A binder for this site on an AcrR-family DNA-binding transcriptional regulator from Paenibacillaceae faces a mixed surface. Its helices and adjoining loop place hydrophobic side chains among polar and charged ones, and the problem is to cover the former without stranding the latter away from water or a partner. All structures and binding outcomes here are computed predictions, and none has been measured.

Target sequence: MTQKAKWKRKLILQGAASVFIRKGYNATTMQDIVEECGISRGGLYLYFDSTETIFYTLLMENSQSMELDFMHMMAESQSFREIMECFFDEQQAELFHAEQSMMTATYEFFLAHKSEQDKRFLQEQYDRSVTSLLRVLEYGVARNEVRFHDPEQIVRHIILSIEGIRIYTVSVGVSHNMIEGQIEMLKSLVMGFEHRFGMRGDSEC

Starting nanobody (VHH): QLQLVESGGGLVQAGGSMRLSCAASRNVNLPYMGWHRQAPGKQRELVAKILVDGPNYADSVKGRFTISRDNTKNTVYLQMNSLKVEDTAVYYCAAAGSSFALIYWGQGTQVTVSS

Predicted structure:
């Protein structure tokens, strides 16, 4: 792929995300994306054949971005606490601003796509999230910053709990106080009792 | 929370120039930054955006407005020349990370172009 083609692809993905956030998945058309990006219809179809394909691509890019961010923070030797605070701060920011995020469109997509292939894709995204976060826990253990009895179960619990908070947020709405409380409970699973009472979130994220 | 802070708005005569700035409150990777505007009674519309690779403009501002950024400060600028009364609006900064999972918006800055 040429450098110009890589730029056009990124332009399309950025514009598509904006439309999905604004209109949701079901209401978004290829024409909406053409208009948002300011490109020709033929130009869009050179890269993507449907809103479905574009949405799959955005989901994969989100998983990859999260993994790369963790890898960069670990490569910079940030503390386990700093990395986990950054992770939870990002989750909380999305929950506080659900209407400015892909959250609603993502659940519309899930409900519209229930084939065996879709289930495998969703399982792969879940597995990537588990693997990415587990690497951070293992990093903290290797550095003697924390100890865990069952780090994989902790990670799976955190991820499933966040998904539960997300679906409740998009369907019913939750107060910022409830979100903060749930996030604090999840933090306590990885940061220990002593750190909970004296803990401050002073990492940059 | 990451915040986007706009500055540089105000009152200007038609034909004049104005420069808007938008800075991120923290040093995070924001490869996608841009400007939108909302005139009274109208929907918010794209004005200009800049990706890592270059700028893109709405047809109504091409040749008059220039978007640029300072990657070292996560700051984006909008130079507005040959201003028209029709450019009167609240101008909003927008930014996103590589995943586009969340789009951040500033609070807006008023630009008023008088005849």
């Amino acid at each position: 792929m040429t450098q110009k083609a890589k730029w056009k692809r990124k332009l399309i993905l950025q514009g598509a995300a904006s439309v999905f956030i604004r209109k949701g998945y079901n209401a978004t058309t290829m024409q909406d994306i053409v208009e948002e990006c300011g490109i020709s219809r033929g130009g869009l179809y050179l890269y993507f054949d449907s809103t479905e394909t574009i949405f799959y691509t955005l989901l994969m890019e989100n998983s990859q971005s999260m993994e790369l961010d963790f890898m960069h923070m670990m490569a910079e030797s940030q503390s386990f606490r700093e990395i986990m605070e950054c992770f939870f701060d990002e989750q909380q920011a999305e929950l506080f601003h659900a209407e400015q995020s892909m959250m609603t469109a993502t659940y519309e997509f899930f409900l519209a796509h229930k084939s065996e292939q879709d289930k495998r894709f969703l399982q792969e995204q879940y597995d990537r999230s588990v693997t990415s976060l587990l690497r951070v826990l293992e990093y903290g253990v290797a550095r003697n910053e924390v100890r865990f009895h069952d780090p994989e179960q902790i990670v799976r619990h955190i991820i499933l709990s966040i998904e539960g908070i997300r679906i409740y947020t998009v369907s019913v709405g939750v107060s910022h106080n409830m979100i903060e409380g749930q996030i604090e409970m999840l933090k306590s699973l990885v940061m220990g009792f002593e750190h909970r009472f004296g803990m401050r979130g002073d990492s940059e994220c | 929370q990451l915040q986007l802070v706009e500055s540089g708005g105000g009152l200007v005569q038609a034909g004049g120039s104005m420069r808007l700035s938008c800075a991120a409150s923290r040093n995070v990777n924001l490869p996608y930054m841009g400007w939108h505007r909302q005139a009274p009674g109208k929907q918010r519309e794209l004005v200009a955006k800049i990706l890592v690779d270059g700028p893109n403009y709405a047809d109504s501002v091409k040749g008059r407005f220039t978007i640029s950024r300072d990657n070292t400060k996560n700051t984006v600028y909008l130079q507005m020349n040959s201003l028209k009364v029709e450019d009167t609006a609240v101008y909003y900064c927008a930014a996103a990370g590589s995943s586009f999972a969340l789009i951040y918006w500033g609070q807006g800055t008023q630009v008023t172009v008088s005849s």

Residues are numbered sequentially along each chain, not by an antibody scheme. Each candidate changes the reference, the best binder so far, and is compared with it.

## Candidate 1: R26M + L51E

In the binder's CDR1, Arg26 touches target Cys205 and hydrogen-bonds to its backbone. In CDR2, Leu51 rests against target Lys10 and Leu11. The variant is predicted to bind more weakly than the reference. No reliable pose emerges, but losing leucine's hydrophobic packing is a plausible cause.

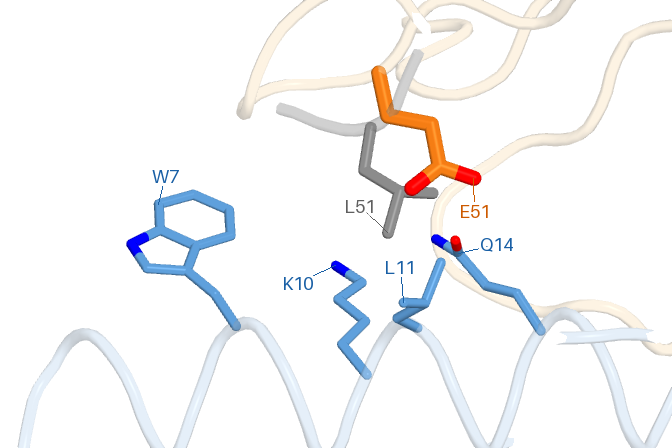
L51E beside target Lys10 and Leu11, with the old side chain gray, the new one orange and target residues blue. Here and below, any dashes link polar atoms that lie close in one sampled model; the description keeps to bonds found in a majority of the models.

## Candidate 2: N56L + A101E

Binder Asn56 has no steady partner, while Ala101 in CDR3 makes a backbone-to-backbone hydrogen bond with target Met102. Predicted affinity decreases. The new contacts are uncertain, though the glutamate may be repelled by nearby target Glu94.

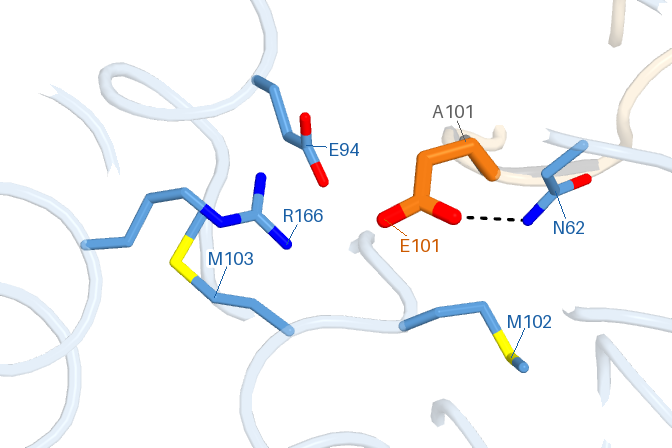
A101E near target Asn62, Glu94 and Met102.

## Candidate 3: Y32N + D53M

Binder Tyr32 lies against target Gln14, and Asp53 touches and hydrogen-bonds to target Trp7. These changes are expected to leave the nanobody less able to bind. It cannot be placed reliably, and either reduced packing or the missing hydrogen bond could be responsible.

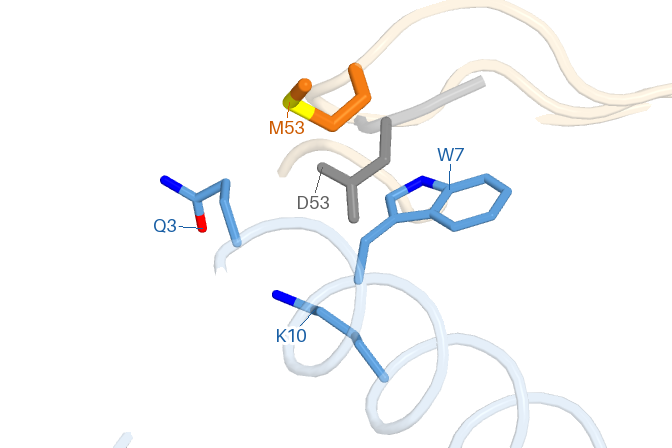
D53M near target Gln3, Trp7 and Lys10.

## Candidate 4: Y32M + S98K

Binder Tyr32 contacts target Gln14, while Ser98 only grazes target Ser65. In the prediction, this pair seems to help binding, and it becomes the reference.

Met32 keeps the Gln14 contact, and Lys98 forms a salt bridge with target Asp69. Binder Leu51 also gains target Gln14, while binder Leu102 loses target Glu94. Lysine's reach and charge offer a likely explanation, although methionine may contribute.

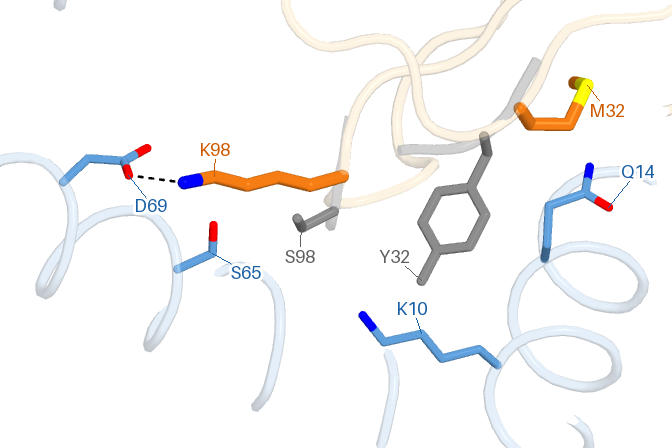
Y32M + S98K with target Gln14, Ser65 and Asp69.

## Candidate 5: V28F + I103Y

Binder Val28 has no steady contact in this reference. Ile103 covers target Ser18 and Ile21 and pairs its backbone with that of target Gln100. The modelled association seems to hold, and the reference stays.

Phe28 reaches target Cys205. Tyr103 keeps isoleucine's contacts and adds hydrogen bonds to target Gln14. Binder Lys98 gains a salt bridge to target Glu90, and binder Ser99 shifts its hydrogen bonding to the target backbone at Glu61 and Asn62. The contacts do not explain why no gain follows.

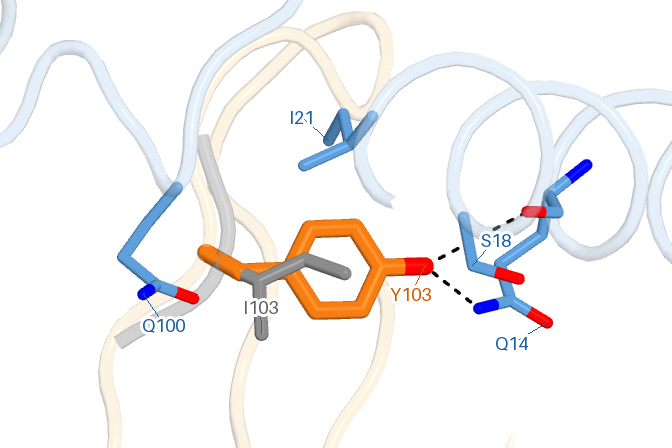
I103Y among target Gln14, Ser18, Ile21 and Gln100.

## Candidate 6: M32Y + A101L

Binder Met32 touches target Gln14, and Ala101 bonds to the backbone of target Met102. The variant is predicted to bind far more weakly, with no dependable pose. Since the starting design accommodates Tyr32, suspicion falls on leucine, whose branched side chain may fit poorly at 101.

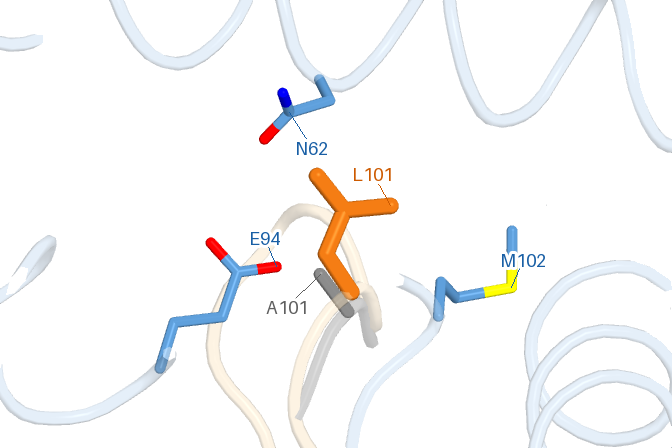
A101L near target Asn62, Glu94 and Met102.

## Candidate 7: R26Y + L102E

Binder Arg26 brushes the target's C-terminus, while Leu102 sits against target Ala93, Gln100 and Ser101. Computed affinity falls sharply. The geometry is unresolved, but burying a carboxylate in leucine's place would probably be costly, because it must shed water.

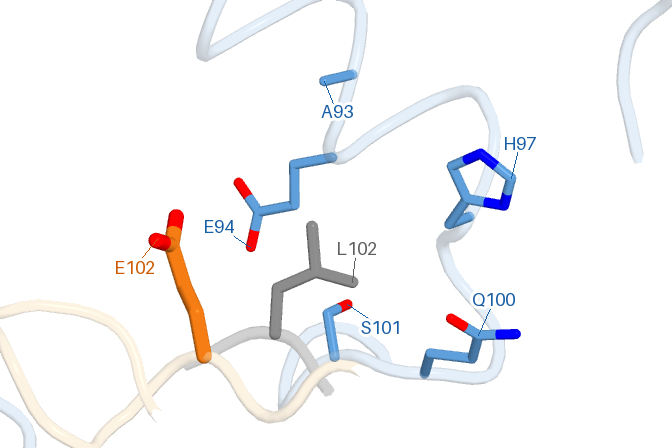
L102E among target Ala93, Glu94, Gln100 and Ser101.

## Candidate 8: V28Y + I103Y

Binder Val28 lacks a steady partner, and Ile103 meets target Ser18, Ile21 and Gln100. The nanobody is expected to bind about as well as before, so neither change is kept.

Tyr28 finds no stable contact. Tyr103 again adds hydrogen bonds to target Gln14, with the same shifts at binder Lys98 and Ser99. Perhaps the new bonds merely replace bonds to water.

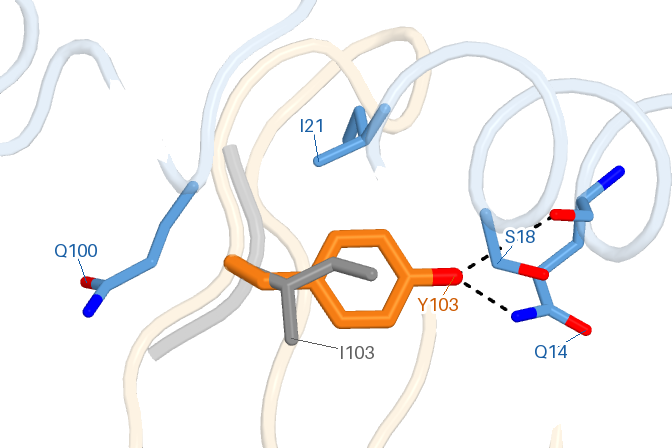
I103Y beside target Gln14, Ser18, Ile21 and Gln100.

## Candidate 9: F100V

Binder Phe100 lays its ring against target Leu13 and Gln14. In the prediction, valine seems to hurt binding badly, and no convincing complex emerges. Both residues are hydrophobic, so this single change suggests that the ring's size and shape matter.

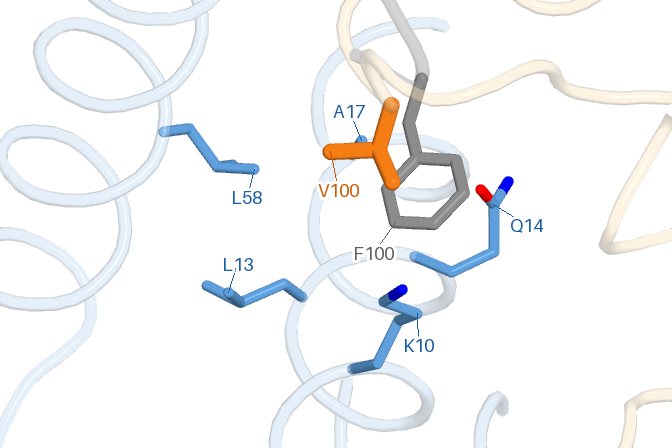
F100V near target Leu13, Gln14 and Ala17.

## Candidate 10: N27K + L102N

Binder Asn27 makes no lasting contact, whereas Leu102 touches target Ala93, Gln100 and Ser101. The modelled association seems to deteriorate greatly, leaving the pose uncertain. Together with candidate 7, this suggests that even neutral polarity suits position 102 poorly, though neither candidate isolates it.

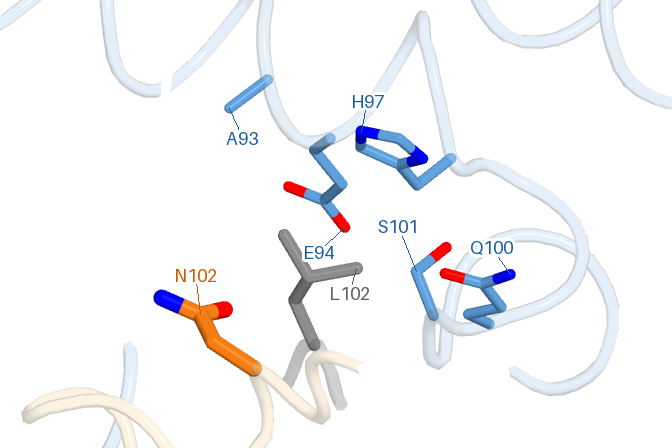
L102N laid onto the reference pose, near target Ala93, Gln100 and Ser101.

## Candidate 11: K98M

Binder Lys98 forms a salt bridge with target Asp69. The variant is predicted to bind much more weakly and has no trustworthy pose. Methionine is similarly long and flexible but neutral, which points to the value of positive charge near target Asp69 and Glu90.

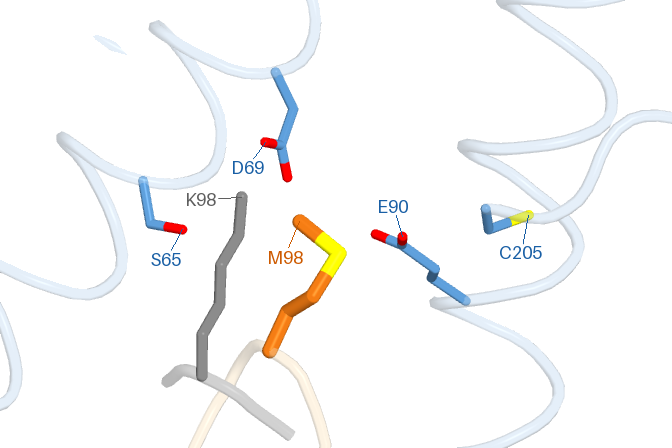
K98M laid onto the reference pose, near target Ser65, Asp69 and Glu90.

## Candidate 12: V28T + L51I

Binder Val28 has no regular partner, while Leu51 contacts target Lys10, Leu11 and Gln14. Predicted affinity increases greatly, and both changes enter the reference.

Ile51 retains that packing and adds a hydrogen bond from its backbone to target Trp7, although binder Asp53 stops resting on that ring. Thr28 remains unengaged. Isoleucine branches closer to the backbone and may settle CDR2 favorably, but the two changes are not separated.

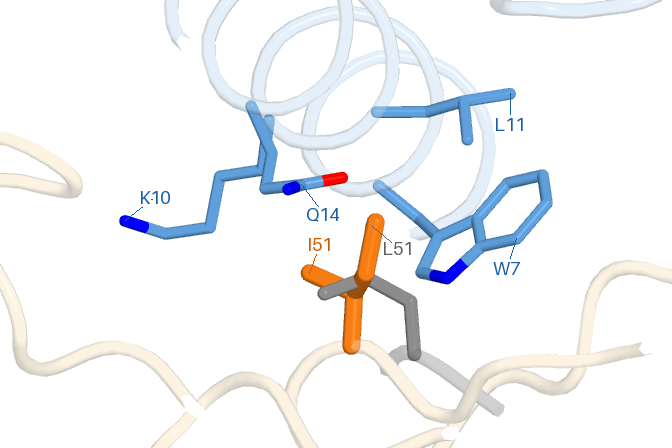
L51I among target Trp7, Lys10, Leu11 and Gln14.

## Candidate 13: A101I + I103N

Binder Ala101 and Ile103 bond to the target backbone at Met102 and Gln100, and Ile103 also covers target Ser18 and Ile21. The changes are expected to leave the nanobody far less able to bind. Without a reliable pose, crowding at 101 and lost hydrophobic packing at 103 both remain possible causes.

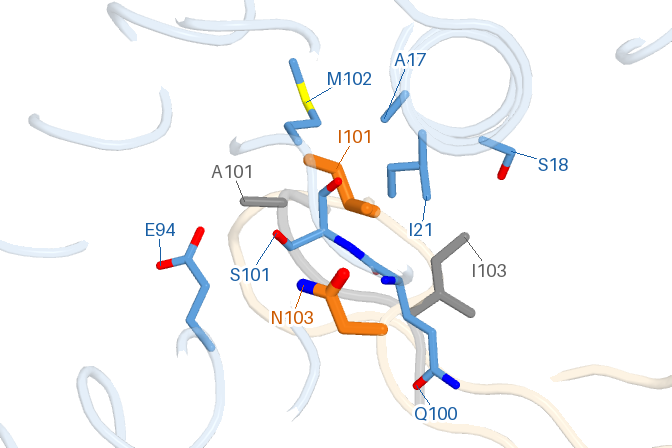
A101I + I103N laid onto the reference pose, near target Ser18, Ile21, Gln100 and Met102.

## Candidate 14: I51R + G54A

Binder Ile51 lies against target Lys10, Leu11 and Gln14, and both it and Gly54 hydrogen-bond through their backbones to target Trp7. The pair seems to hurt predicted binding severely, and its contacts cannot be assigned. Arginine may repel target Lys10, or alanine may distort a turn that needs glycine's flexibility.

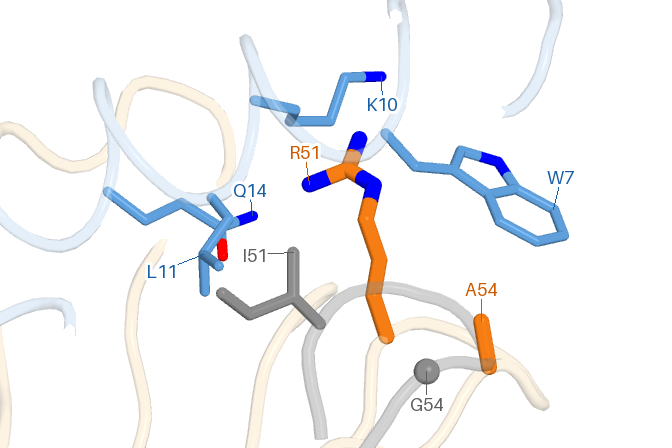
I51R + G54A near target Trp7, Lys10 and Leu11.

## Candidate 15: F100W + A101R

Binder Phe100 touches target Leu13 and Gln14, and Ala101 pairs with the backbone of target Met102. The modelled association seems to hold, and the reference is unchanged.

Trp100 preserves the ring contacts. Arg101 keeps the backbone bond, touches target Asn62 and forms a salt bridge with target Glu94, while binder Ser99 loses its hydrogen bond to Asn62. Gains and losses may cancel. Position 101 can evidently take a large residue, perhaps only one that is flexible and suitably charged.

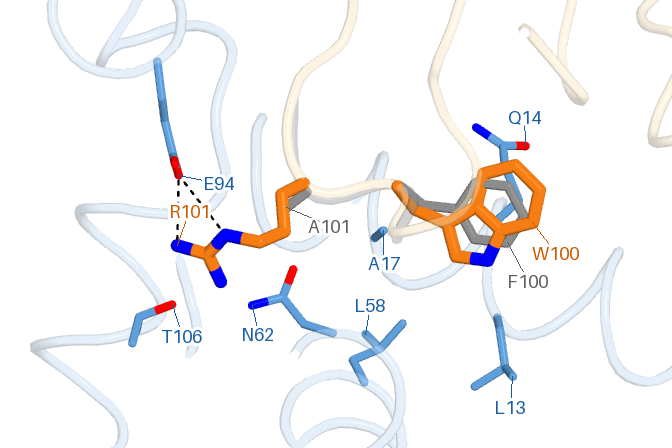
F100W + A101R with target Leu13, Gln14, Asn62 and Glu94.

## Candidate 16: S99F + F100V

Binder Ser99 touches and hydrogen-bonds to target Asn62, and Phe100 rests on target Leu13 and Gln14. The variant is predicted to bind far more weakly, with no settled pose. F100V alone is very damaging in candidate 9, so little can be inferred about Phe99.

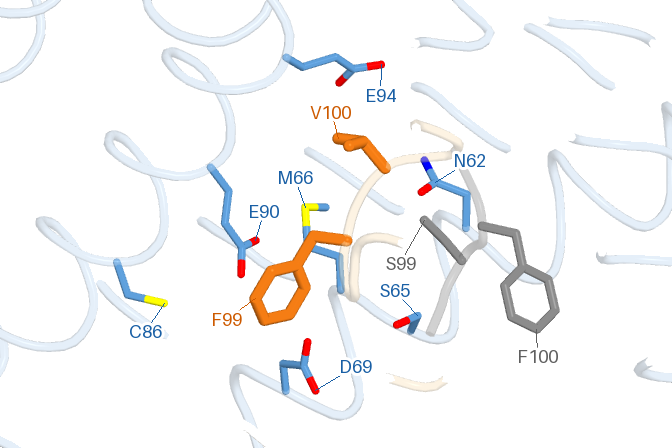
S99F + F100V laid onto the reference pose, with target Asn62, Ser65 and Met66.

## Candidate 17: V52D

Binder Val52 has no steady contact with the target. Predicted affinity increases, and this variant becomes the reference.

Asp52 lies against target Lys10 and forms a salt bridge with it, the likely source of the gain. Binder Lys98 meanwhile loses its bridge to target Asp69, so its value may lie in broader electrostatic attraction rather than one fixed pair.

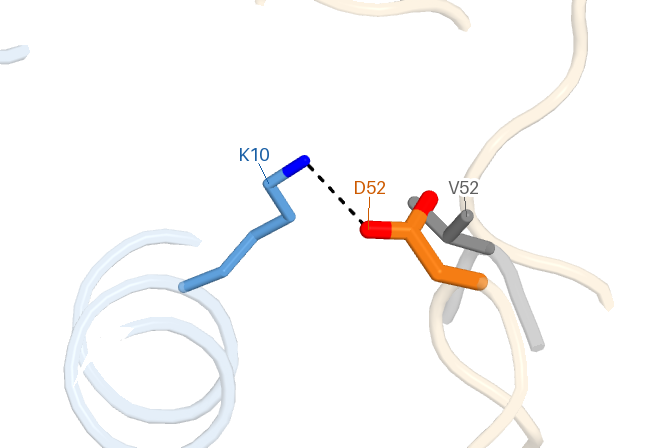
V52D beside target Lys10.

## Candidate 18: S99Q + F100N

Binder Ser99 bonds to target Asn62, and Phe100 covers target Leu13 and Gln14. The changes are expected to leave the nanobody less able to bind.

Gln99 touches target Asn62 and hydrogen-bonds to target Ser65. Asn100 meets target Gln14 and Ala17 but misses Leu13. Binder Lys98 gains bridges to target Asp69 and Glu90, and binder Leu102 reaches target His97, yet binder Asp52, Ile103 and Trp105 each lose packing. The added polar contacts probably cannot repay these losses and that of the ring.

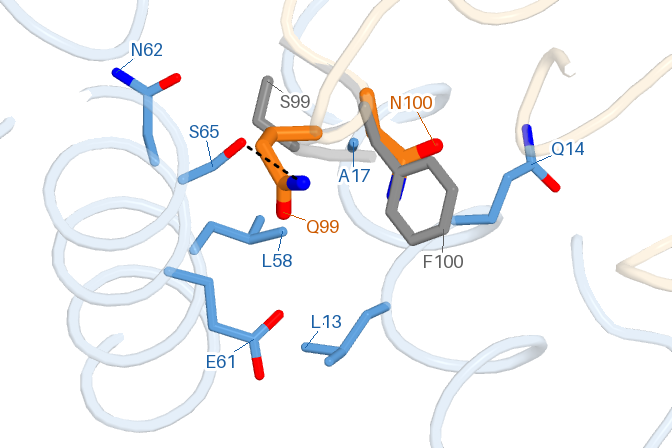
S99Q + F100N with target Leu13, Gln14, Ala17, Asn62 and Ser65.

## The final design

Candidate 17 is the best overall. It carries V28T + Y32M + L51I + V52D + S98K and is predicted to bind far better than the start.

Final sequence: QLQLVESGGGLVQAGGSMRLSCAASRNTNLPMMGWHRQAPGKQRELVAKIIDDGPNYADSVKGRFTISRDNTKNTVYLQMNSLKVEDTAVYYCAAAGKSFALIYWGQGTQVTVSS

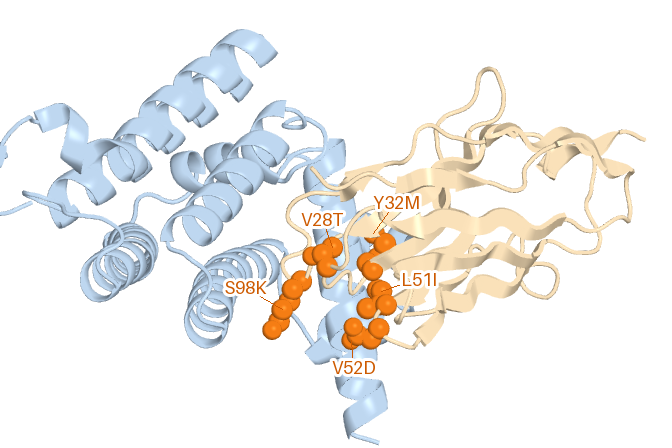
The final complex, with the target pale blue, the binder pale orange and side chains that differ from the start as orange spheres.

## What this target wants

In the binder's CDR3, the predictions favor an aromatic ring at 100 against target Leu13 and Gln14, leucine at 102, and isoleucine or tyrosine at 103 over target Ser18 and Ile21. The backbones of binder residues 101 and 103 pair with the target loop, with alanine or arginine accepted at 101. Lysine at 98 suits the neighboring acidic patch.

In CDR2, they favor isoleucine at 51, aspartate at 52 facing target Lys10, and retaining Gly54 beside target Trp7. Binder Met32 and Lys49 meet target Gln14, while extra bulk at binder position 28 brings no evident benefit.

The predictions argue most directly against shrinking binder Phe100 or neutralizing Lys98. On the less certain evidence of paired changes, they also disfavor charge at 51, glutamate or branched hydrophobic residues at 101, polar residues at 102 and asparagine at 103.